# Editing an antibody against a HicA family toxin

The target, a type II toxin-antitoxin system HicA family toxin from Bacillota: MRSYTIQKVIEILEKKGFSIEEPENNGVLHCIAPSYKEIKIKTDGVTHYFKVLTKYTTHFEKALEWAGVENLEDVA

The starting antibody Fv, with heavy (HC) and light (LC) chains each numbered sequentially: VH: EVQLEESGPELVKPGASVKISCKASGYTYTYPRYNWLRQKPGQGLEWIGWVNRYNRQLNEKFKDKATLTADTSSSIVYMHLSSLTSDDNAVYFCTRLGPKKIKIYWGEGTLLTVSS VL: DILMTQTPLSLPVSLGDQASISCRSSQSLLDSDGDNLLEWYLQKPGQSPTLLIYKASNRASGVPDRFSGSGSGTDFTLKISRVEAEDLGVYYCFQNYGSNRTFGAGTKLEVK

This is the structural model for those sequences.
């Protein structure tokens, strides 16, 4: 399990083709893959909270797995 | 509301190259993925690829024809088309997913005419 | 490449009729999560296309509920329960499953 800055999280998601938006202007990022699978992210700057459908985690790699993102090795 | 502004029509000679741009306006703090497509006269749609500021995926059919790039400091993406022939005559569209809802925004299209 | 076959290629209707458009893929579009990566687009005369349906059955934002998508695997259908004048144009199915995304040839919905 690795610690990531929010900037690094955004970079990795974009490299995997996600569109990243903040539609409610409330600090929650909506990250949408080309397949329309979604990861929502809320951060306090230290801890990142990921939501995929109805499941929550603070582990980025787990969120990617739940969103069906291939090549989890590339998260490093 | 997001609007996509494509560069204007292009008239070029066979063998030339062209660079078409697509600029988003109205929402400047997001990181969208853009798609490029084309539609030949009287025909259907073809997907060329997608691009964002870090990566791209290209339809294998266009591997030697198109190069997709993005300006990392602005909301502009580009498509470079090379070795043009009349087979490349088409309207070229850029698209992106909207920021709030599942809705796709389309540019008005860039007409490319390759004349002999 | 995944071949997308639309039928019919032309569909003349009277306004108020139900319309049904078929799209078949040469291989399954069902991903490992159980989602069918099939989209429907409408291109009205003289306009850019617009998204109607994603993941086979989900309406895009602002799309009226008279549009419905169904099907799974290789066989998909778009239905319009009551055709209105604003629905006329060419309908395309699109697969977002393969690395090379492809469209069907289109179905022209027109007044008979």
């Amino acid at each position: 399990m690795r610690s990531y800055t929010i900037q690094k999280v955004i970079e990795i998601l974009e490299k995997k083709g996600f569109s990243i938006e903040e539609p409610e202007n409330n600090g929650v990022l909506h990250c949408i893959a080309p397949s329309y699978k979604e990861i929502k992210i809320k951060t306090d700057g230290v801890t990142h909270y990921f939501k995929v459908l109805t499941k929550y985690t603070t582990h980025f790699e787990k969120a990617l797995e739940w969103a069906g993102v291939e090549n989890l090795e590339d998260v490093a | 509301e997001v609007q996509l502004e494509e560069s204007g029509p292009e008239l070029v000679k066979p063998g030339a190259s062209v660079k078409i741009s697509c600029k988003a306006s109205g929402y400047t703090y997001t990181y969208p993925r853009y798609n490029w497509l084309r539609q030949k006269p009287g025909q259907g749609l073809e997907w060329i690829g997608w691009v964002n500021r870090y990566n791209r995926q290209l339809n294998e059919k266009f591997k030697d024809k198109a190069t997709l790039t993005a300006d990392t400091s602005s909301s502009i993406v580009y498509m470079h088309l090379s070795s043009l022939t009349s087979d490349d005559n088409a309207v070229y569209f850029c698209t992106r997913l909207g920021p709030k809802k599942i809705k796709i925004y389309w540019g008005e299209g860039t007409l490319l005419t390759v004349s002999s | 490449d995944i071949l997308m076959t639309q039928t019919p290629l032309s569909l003349p209707v009277s306004l108020g009729d139900q319309a049904s458009i078929s799209c078949r893929s040469s291989q399954s579009l069902l991903d490992s999560d159980g989602d069918n990566l099939l989209e429907w687009y409408l291109q009205k005369p003289g306009q850019s296309p617009t998204l109607l349906i994603y993941k086979a059955s989900n309406r895009a934002s602002g799309v009226p509920d008279r549009f419905s998508g169904s099907g799974s695997g290789t066989d998909f259908t778009l239905k319009i329960s009551r055709v209105e004048a604003e629905d006329l144009g060419v309908y395309y199915c699109f697969q977002n499953y393969g690395s090379n995304r492809t469209f069907g040839a289109g179905t022209k919905l027109e007044v008979k």

All structures and binding effects here are computed, not measured, and may be mistaken.

## HC I102T

HC Ile102, in CDR-H3, rests against target Tyr36. Is threonine a predicted upgrade or downgrade?

Result: Neither; a sideways move. Thr102 makes no lasting contact, and gains and losses elsewhere may cancel out. Isoleucine stays.

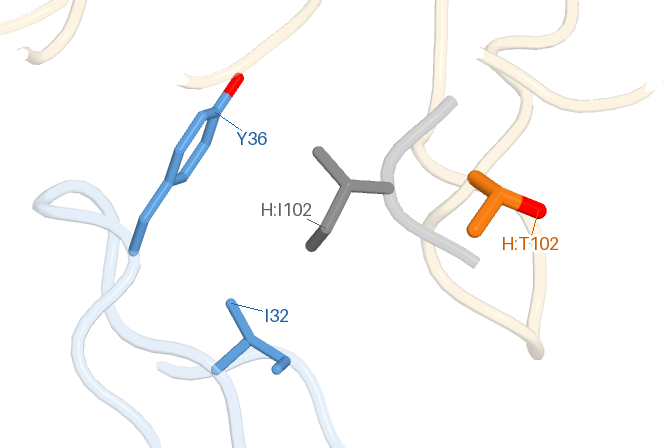
HC I102T near target Ile32 and Tyr36, with the old side chain gray, the new one orange and target residues blue. Here and below, any dashes link polar atoms that lie close in one sampled model; the discussion ignores those that don't recur across predictions.

## HC Y27L

HC Tyr27, in CDR-H1, hydrogen-bonds to the backbone of target Glu22. Would leucine improve predicted binding?

Result: Probably not; it looks unchanged. Leucine loses the bond, which appears dispensable. The edit is set aside.

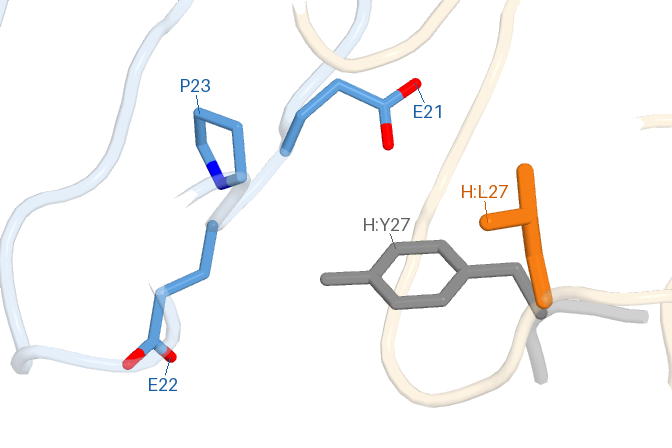
HC Y27L near target Glu21, Glu22 and Pro23.

## LC R101Y

LC Arg101, in CDR-L3, only grazes target Pro34. Which way does tyrosine push modelled binding?

Result: Nowhere; it stays put. Tyrosine is just as peripheral, which likely explains the tie. Arginine stays.

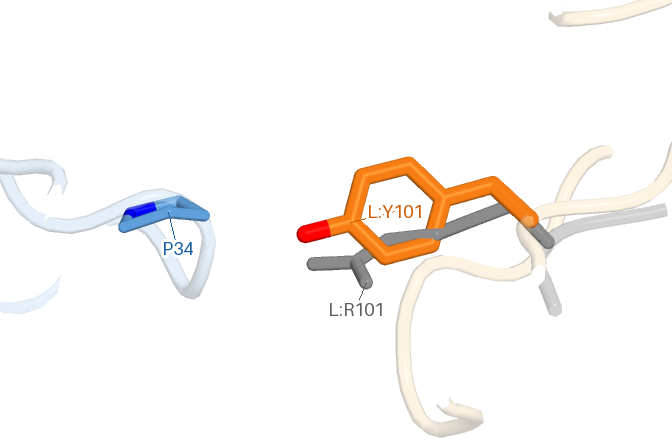
LC R101Y near target Pro34.

## HC N52R

HC Asn52, in CDR-H2, sits against target Glu14 and hydrogen-bonds to its backbone. Is arginine a predicted upgrade or downgrade?

Result: A large downgrade, so it is dropped. No reliable bound structure emerges. Arginine may be too long for a spot so close to the target's helix.

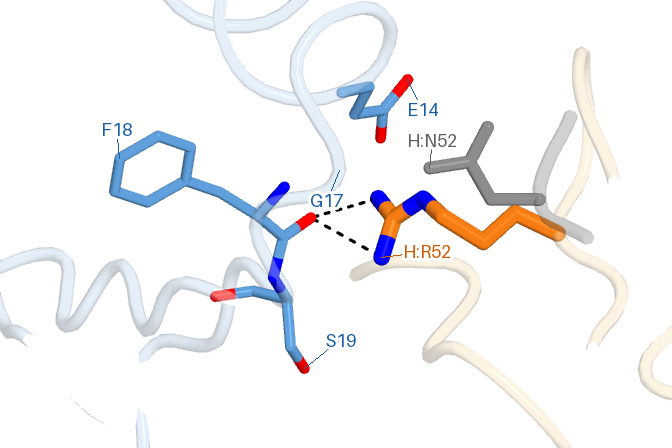
HC N52R near target Glu14, Gly17, Phe18 and Ser19.

## HC Y31R

HC Tyr31, in CDR-H1, lies against target Ile10, Glu14 and Ile20, sharing a backbone hydrogen bond with Ile20. Would arginine improve predicted binding?

Result: Probably, yes; this becomes the best design so far. Arg31 keeps those contacts and adds a salt bridge to Glu14. Its long stem likely stands in for the ring while its positive tip complements the acid.

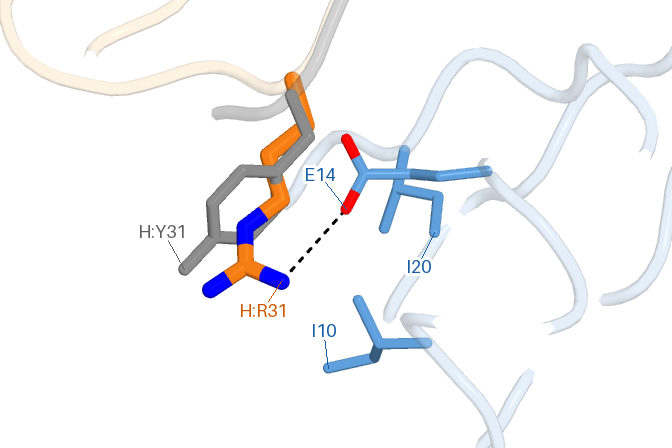
HC Y31R near target Ile10, Glu14 and Ile20.

## HC R33Y and HC L97I

HC Arg33, in CDR-H1, contacts target Gly17 and Pro34 and hydrogen-bonds to Gly17's backbone; its own backbone bonds to target Ser19. HC Leu97, in CDR-H3, touches target Ile32. Which way do these edits push modelled binding?

Result: Downward; neither is kept. Tyr33 touches Ser19 and Pro34 without either hydrogen bond, while Ile97 reaches Ile32 and Tyr36. The lost bonds may matter, but this mutant cannot separate the edits.

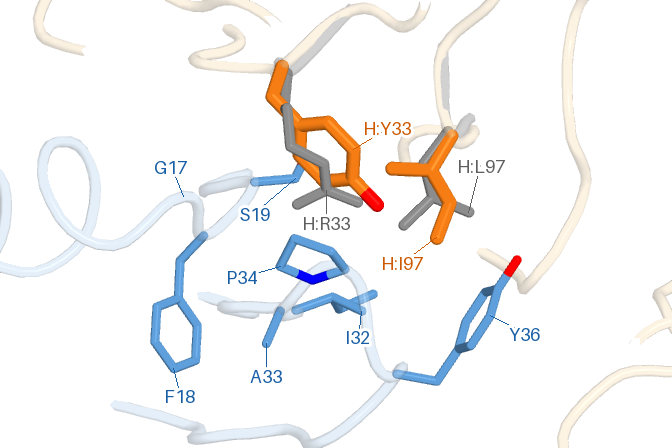
HC R33Y and HC L97I near target Gly17, Ser19, Ile32, Pro34 and Tyr36.

## HC R33P

This edit replaces HC Arg33 alone, with its links to target Gly17, Ser19 and Pro34. Is proline a predicted upgrade or downgrade?

Result: A downgrade, so arginine stays. Pro33 nestles against Gly17 and Ser19 but cannot donate hydrogen bonds. HC Arg31 also loses its backbone bond to target Ile20, suggesting that this loop adapts poorly.

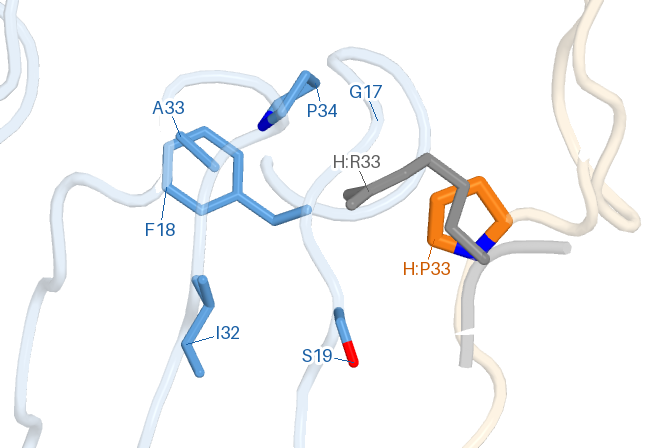
HC R33P near target Gly17, Ser19 and Pro34.

## HC R96K and LC Y54I

HC Arg96, in CDR-H3, forms a salt bridge with target Glu21. LC Tyr54, in the framework, leans on target Tyr36. Would these edits improve predicted binding?

Result: Probably not; it looks unchanged. Lysine preserves the bridge and isoleucine the packing, plausibly because each retains the relevant chemistry. Neither is carried forward.

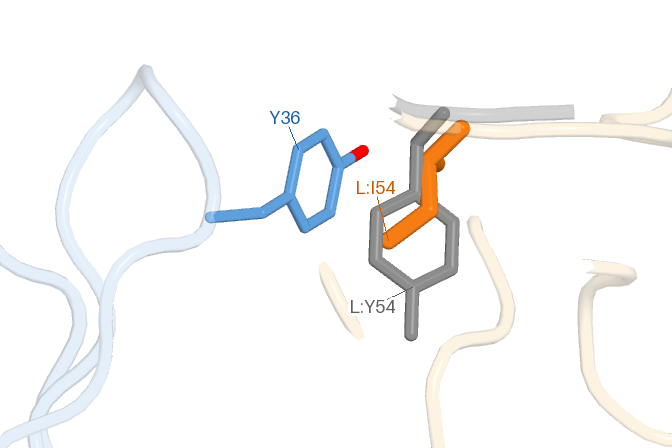
LC Y54I near target Tyr36.

## HC R31Y and HC R33Q

HC Arg31 bridges to target Glu14 and touches Ile10 and Ile20, while HC Arg33 meets target Gly17, Ser19 and Pro34. Which way does replacing both push modelled binding?

Result: Sharply downward, with no dependable complex; both arginines stay. This mutant is simply the starting design plus Gln33, so glutamine seems a poor substitute here, perhaps lacking arginine's reach.

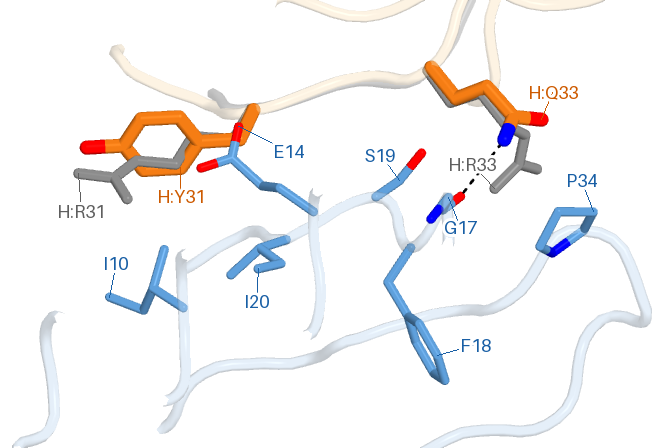
HC R31Y and HC R33Q near target Glu14, Gly17, Ile20 and Pro34.

## LC D31Y and LC N96L

LC Asp31, in CDR-L1, pairs with target Lys37. LC Asn96, in CDR-L3, hydrogen-bonds to the backbone of target Pro34. Is this mutant a predicted upgrade or downgrade?

Result: A large downgrade, and it is discarded. Its placement on the target is uncertain. Losing the charge, the hydrogen bond or both could be responsible.

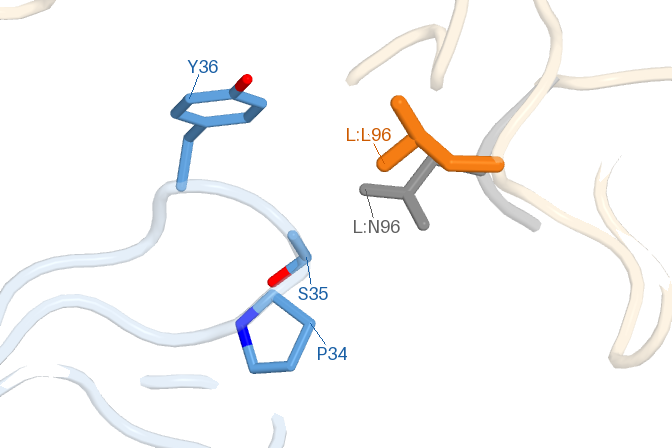
LC N96L near target Pro34, Ser35 and Tyr36.

## HC Y29I and HC R33K

HC Tyr29, in CDR-H1, brushes target Glu21, and HC Arg33 bonds to target Gly17 and Ser19. Would these edits improve predicted binding?

Result: Probably not; it looks far worse, and neither is kept. No convincing complex forms. Retaining a positive charge at HC 33 is apparently insufficient, though Ile29 could also be at fault.

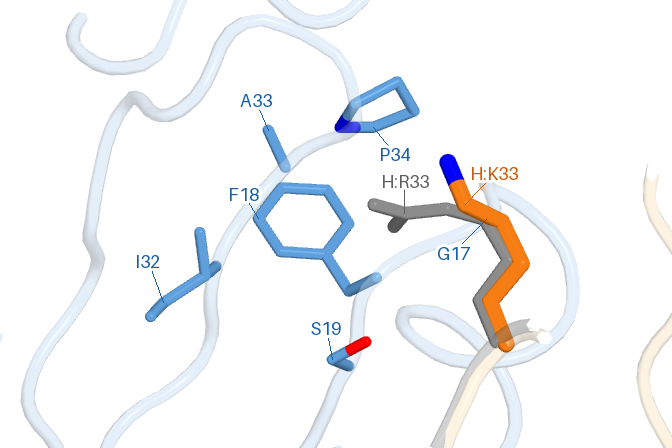
HC R33K near target Gly17, Ser19 and Pro34.

## HC R33L and LC Y54N

HC Arg33 engages target Gly17, Ser19 and Pro34, and LC Tyr54 lies against target Tyr36. Which way do these edits push modelled binding?

Result: Steeply downward; both are dropped. The binding arrangement becomes unreliable. Leucine's side chain cannot hydrogen-bond and asparagine offers less packing surface, so either might contribute.

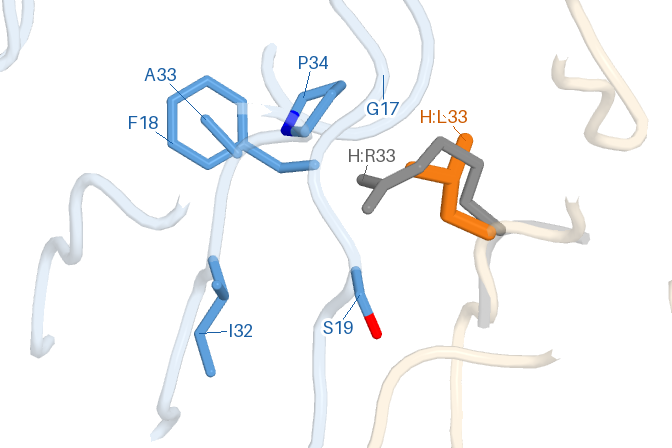
HC R33L near target Gly17, Ser19 and Pro34.

## HC R33Y

Tyrosine now replaces HC Arg33, the partner of target Gly17, Ser19 and Pro34, with HC Leu97 intact. Is it a predicted upgrade or downgrade?

Result: A downgrade, so it is not kept. Only the Pro34 contact survives. Tyrosine alone therefore hurts, possibly because the lost hydrogen bonds go uncompensated.

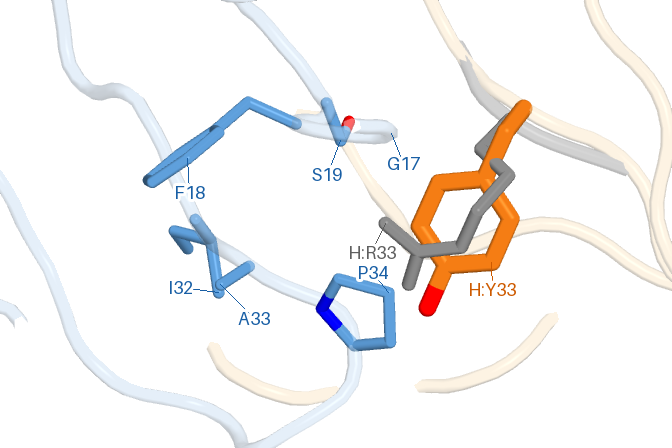
HC R33Y near target Gly17, Ser19 and Pro34.

## HC Y29R and HC P32S

In CDR-H1, HC Tyr29 skims target Glu21, and HC Pro32 hardly reaches target Ser19 and Glu21. Would these edits improve predicted binding?

Result: Probably, yes; both join the best design so far. Arg29 forms a salt bridge with target Glu22, and Ser32 hydrogen-bonds to Ser19. Two marginal positions gain polar partners, though their individual contributions are unknown.

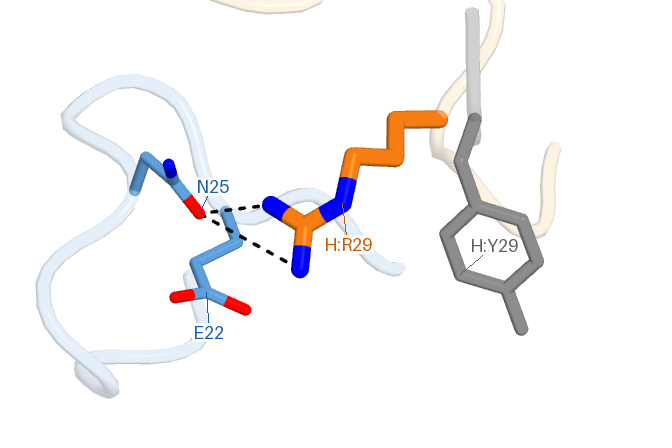
HC Y29R near target Glu22 and Asn25.

## HC N52Y and LC D35E

HC Asn52 bonds to the backbone of target Glu14, while LC Asp35, in CDR-L1, pairs with target Lys37. Which way do these edits push modelled binding?

Result: Far downward, with no trustworthy complex; neither is kept. Crowding at HC 52 would fit the earlier arginine result, but the longer LC Glu35 cannot be cleared.

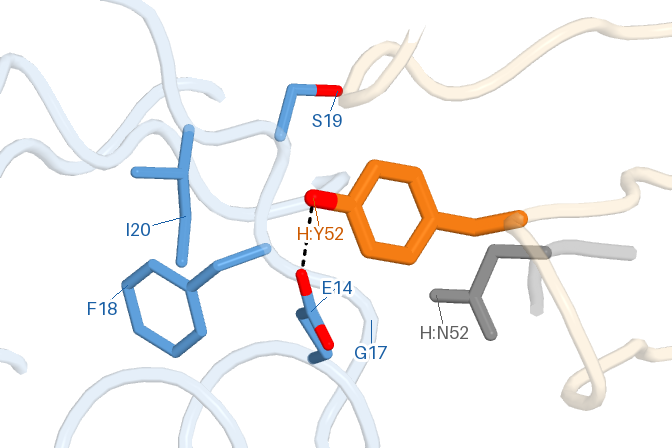
HC N52Y near target Glu14, Gly17 and Ser19.

## HC R33P and LC D33Q

HC Arg33 still contacts target Gly17, Ser19 and Pro34. LC Asp33, in CDR-L1, packs and forms a salt bridge with target Lys37. Is this mutant a predicted upgrade or downgrade?

Result: A large upgrade; both edits are kept. HC Pro33 rests on Gly17 and Ser19. LC Gln33 gives up the bridge but still touches Lys37, reaches target Trp66 and hydrogen-bonds to the backbone of target Glu65. HC Arg29 gains a backbone bond with target Glu22.

Proline alone hurt earlier, when it followed HC Pro32. The loop may accept it now that Ser32 precedes it, or glutamine's new contacts may outweigh its cost. No mutant separates these explanations.

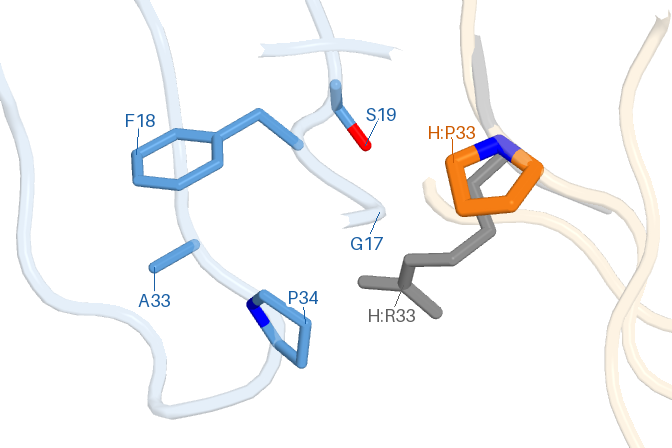
HC R33P near target Gly17, Ser19 and Pro34.

## What the predictions favor

The best design overall carries HC Y29R, Y31R, P32S and R33P plus LC D33Q, and is predicted to bind far better than the start.

Its sequence: VH: EVQLEESGPELVKPGASVKISCKASGYTRTRSPYNWLRQKPGQGLEWIGWVNRYNRQLNEKFKDKATLTADTSSSIVYMHLSSLTSDDNAVYFCTRLGPKKIKIYWGEGTLLTVSS VL: DILMTQTPLSLPVSLGDQASISCRSSQSLLDSQGDNLLEWYLQKPGQSPTLLIYKASNRASGVPDRFSGSGSGTDFTLKISRVEAEDLGVYYCFQNYGSNRTFGAGTKLEVK

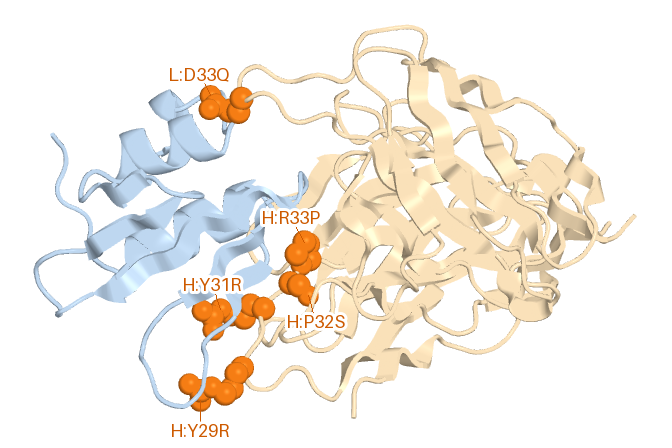
The final complex, with the target pale blue, the binder pale orange and changed side chains as orange spheres.

The predictions favor a CDR-H1 that follows the target's Ser19–Glu21 strand with backbone hydrogen bonds and places positive side chains near its acids. HC Arg31 has the clearest support, ultimately bridging to target Glu14 and Glu22. HC Arg29, which ends up bonding to the backbone of target Glu22 and Pro23, is favored together with a small, polar HC Ser32.

At HC 33, they favor arginine in the original loop, and proline only alongside the later edits. Avoid tyrosine or glutamine there; lysine and leucine fared badly too, though only in pairs. Keep the compact HC Asn52 against the target's helix and avoid bulky replacements.

On the light chain, the favored design keeps acidic LC Asp31 and Asp35 beside target Lys37, polar LC Asn96 at target Pro34, and a ring or hydrophobic side chain at LC 54 against target Tyr36. Neutral LC Gln33 extends the interface to target Glu65 and Trp66. These light-chain preferences are less certain, since all come from paired edits.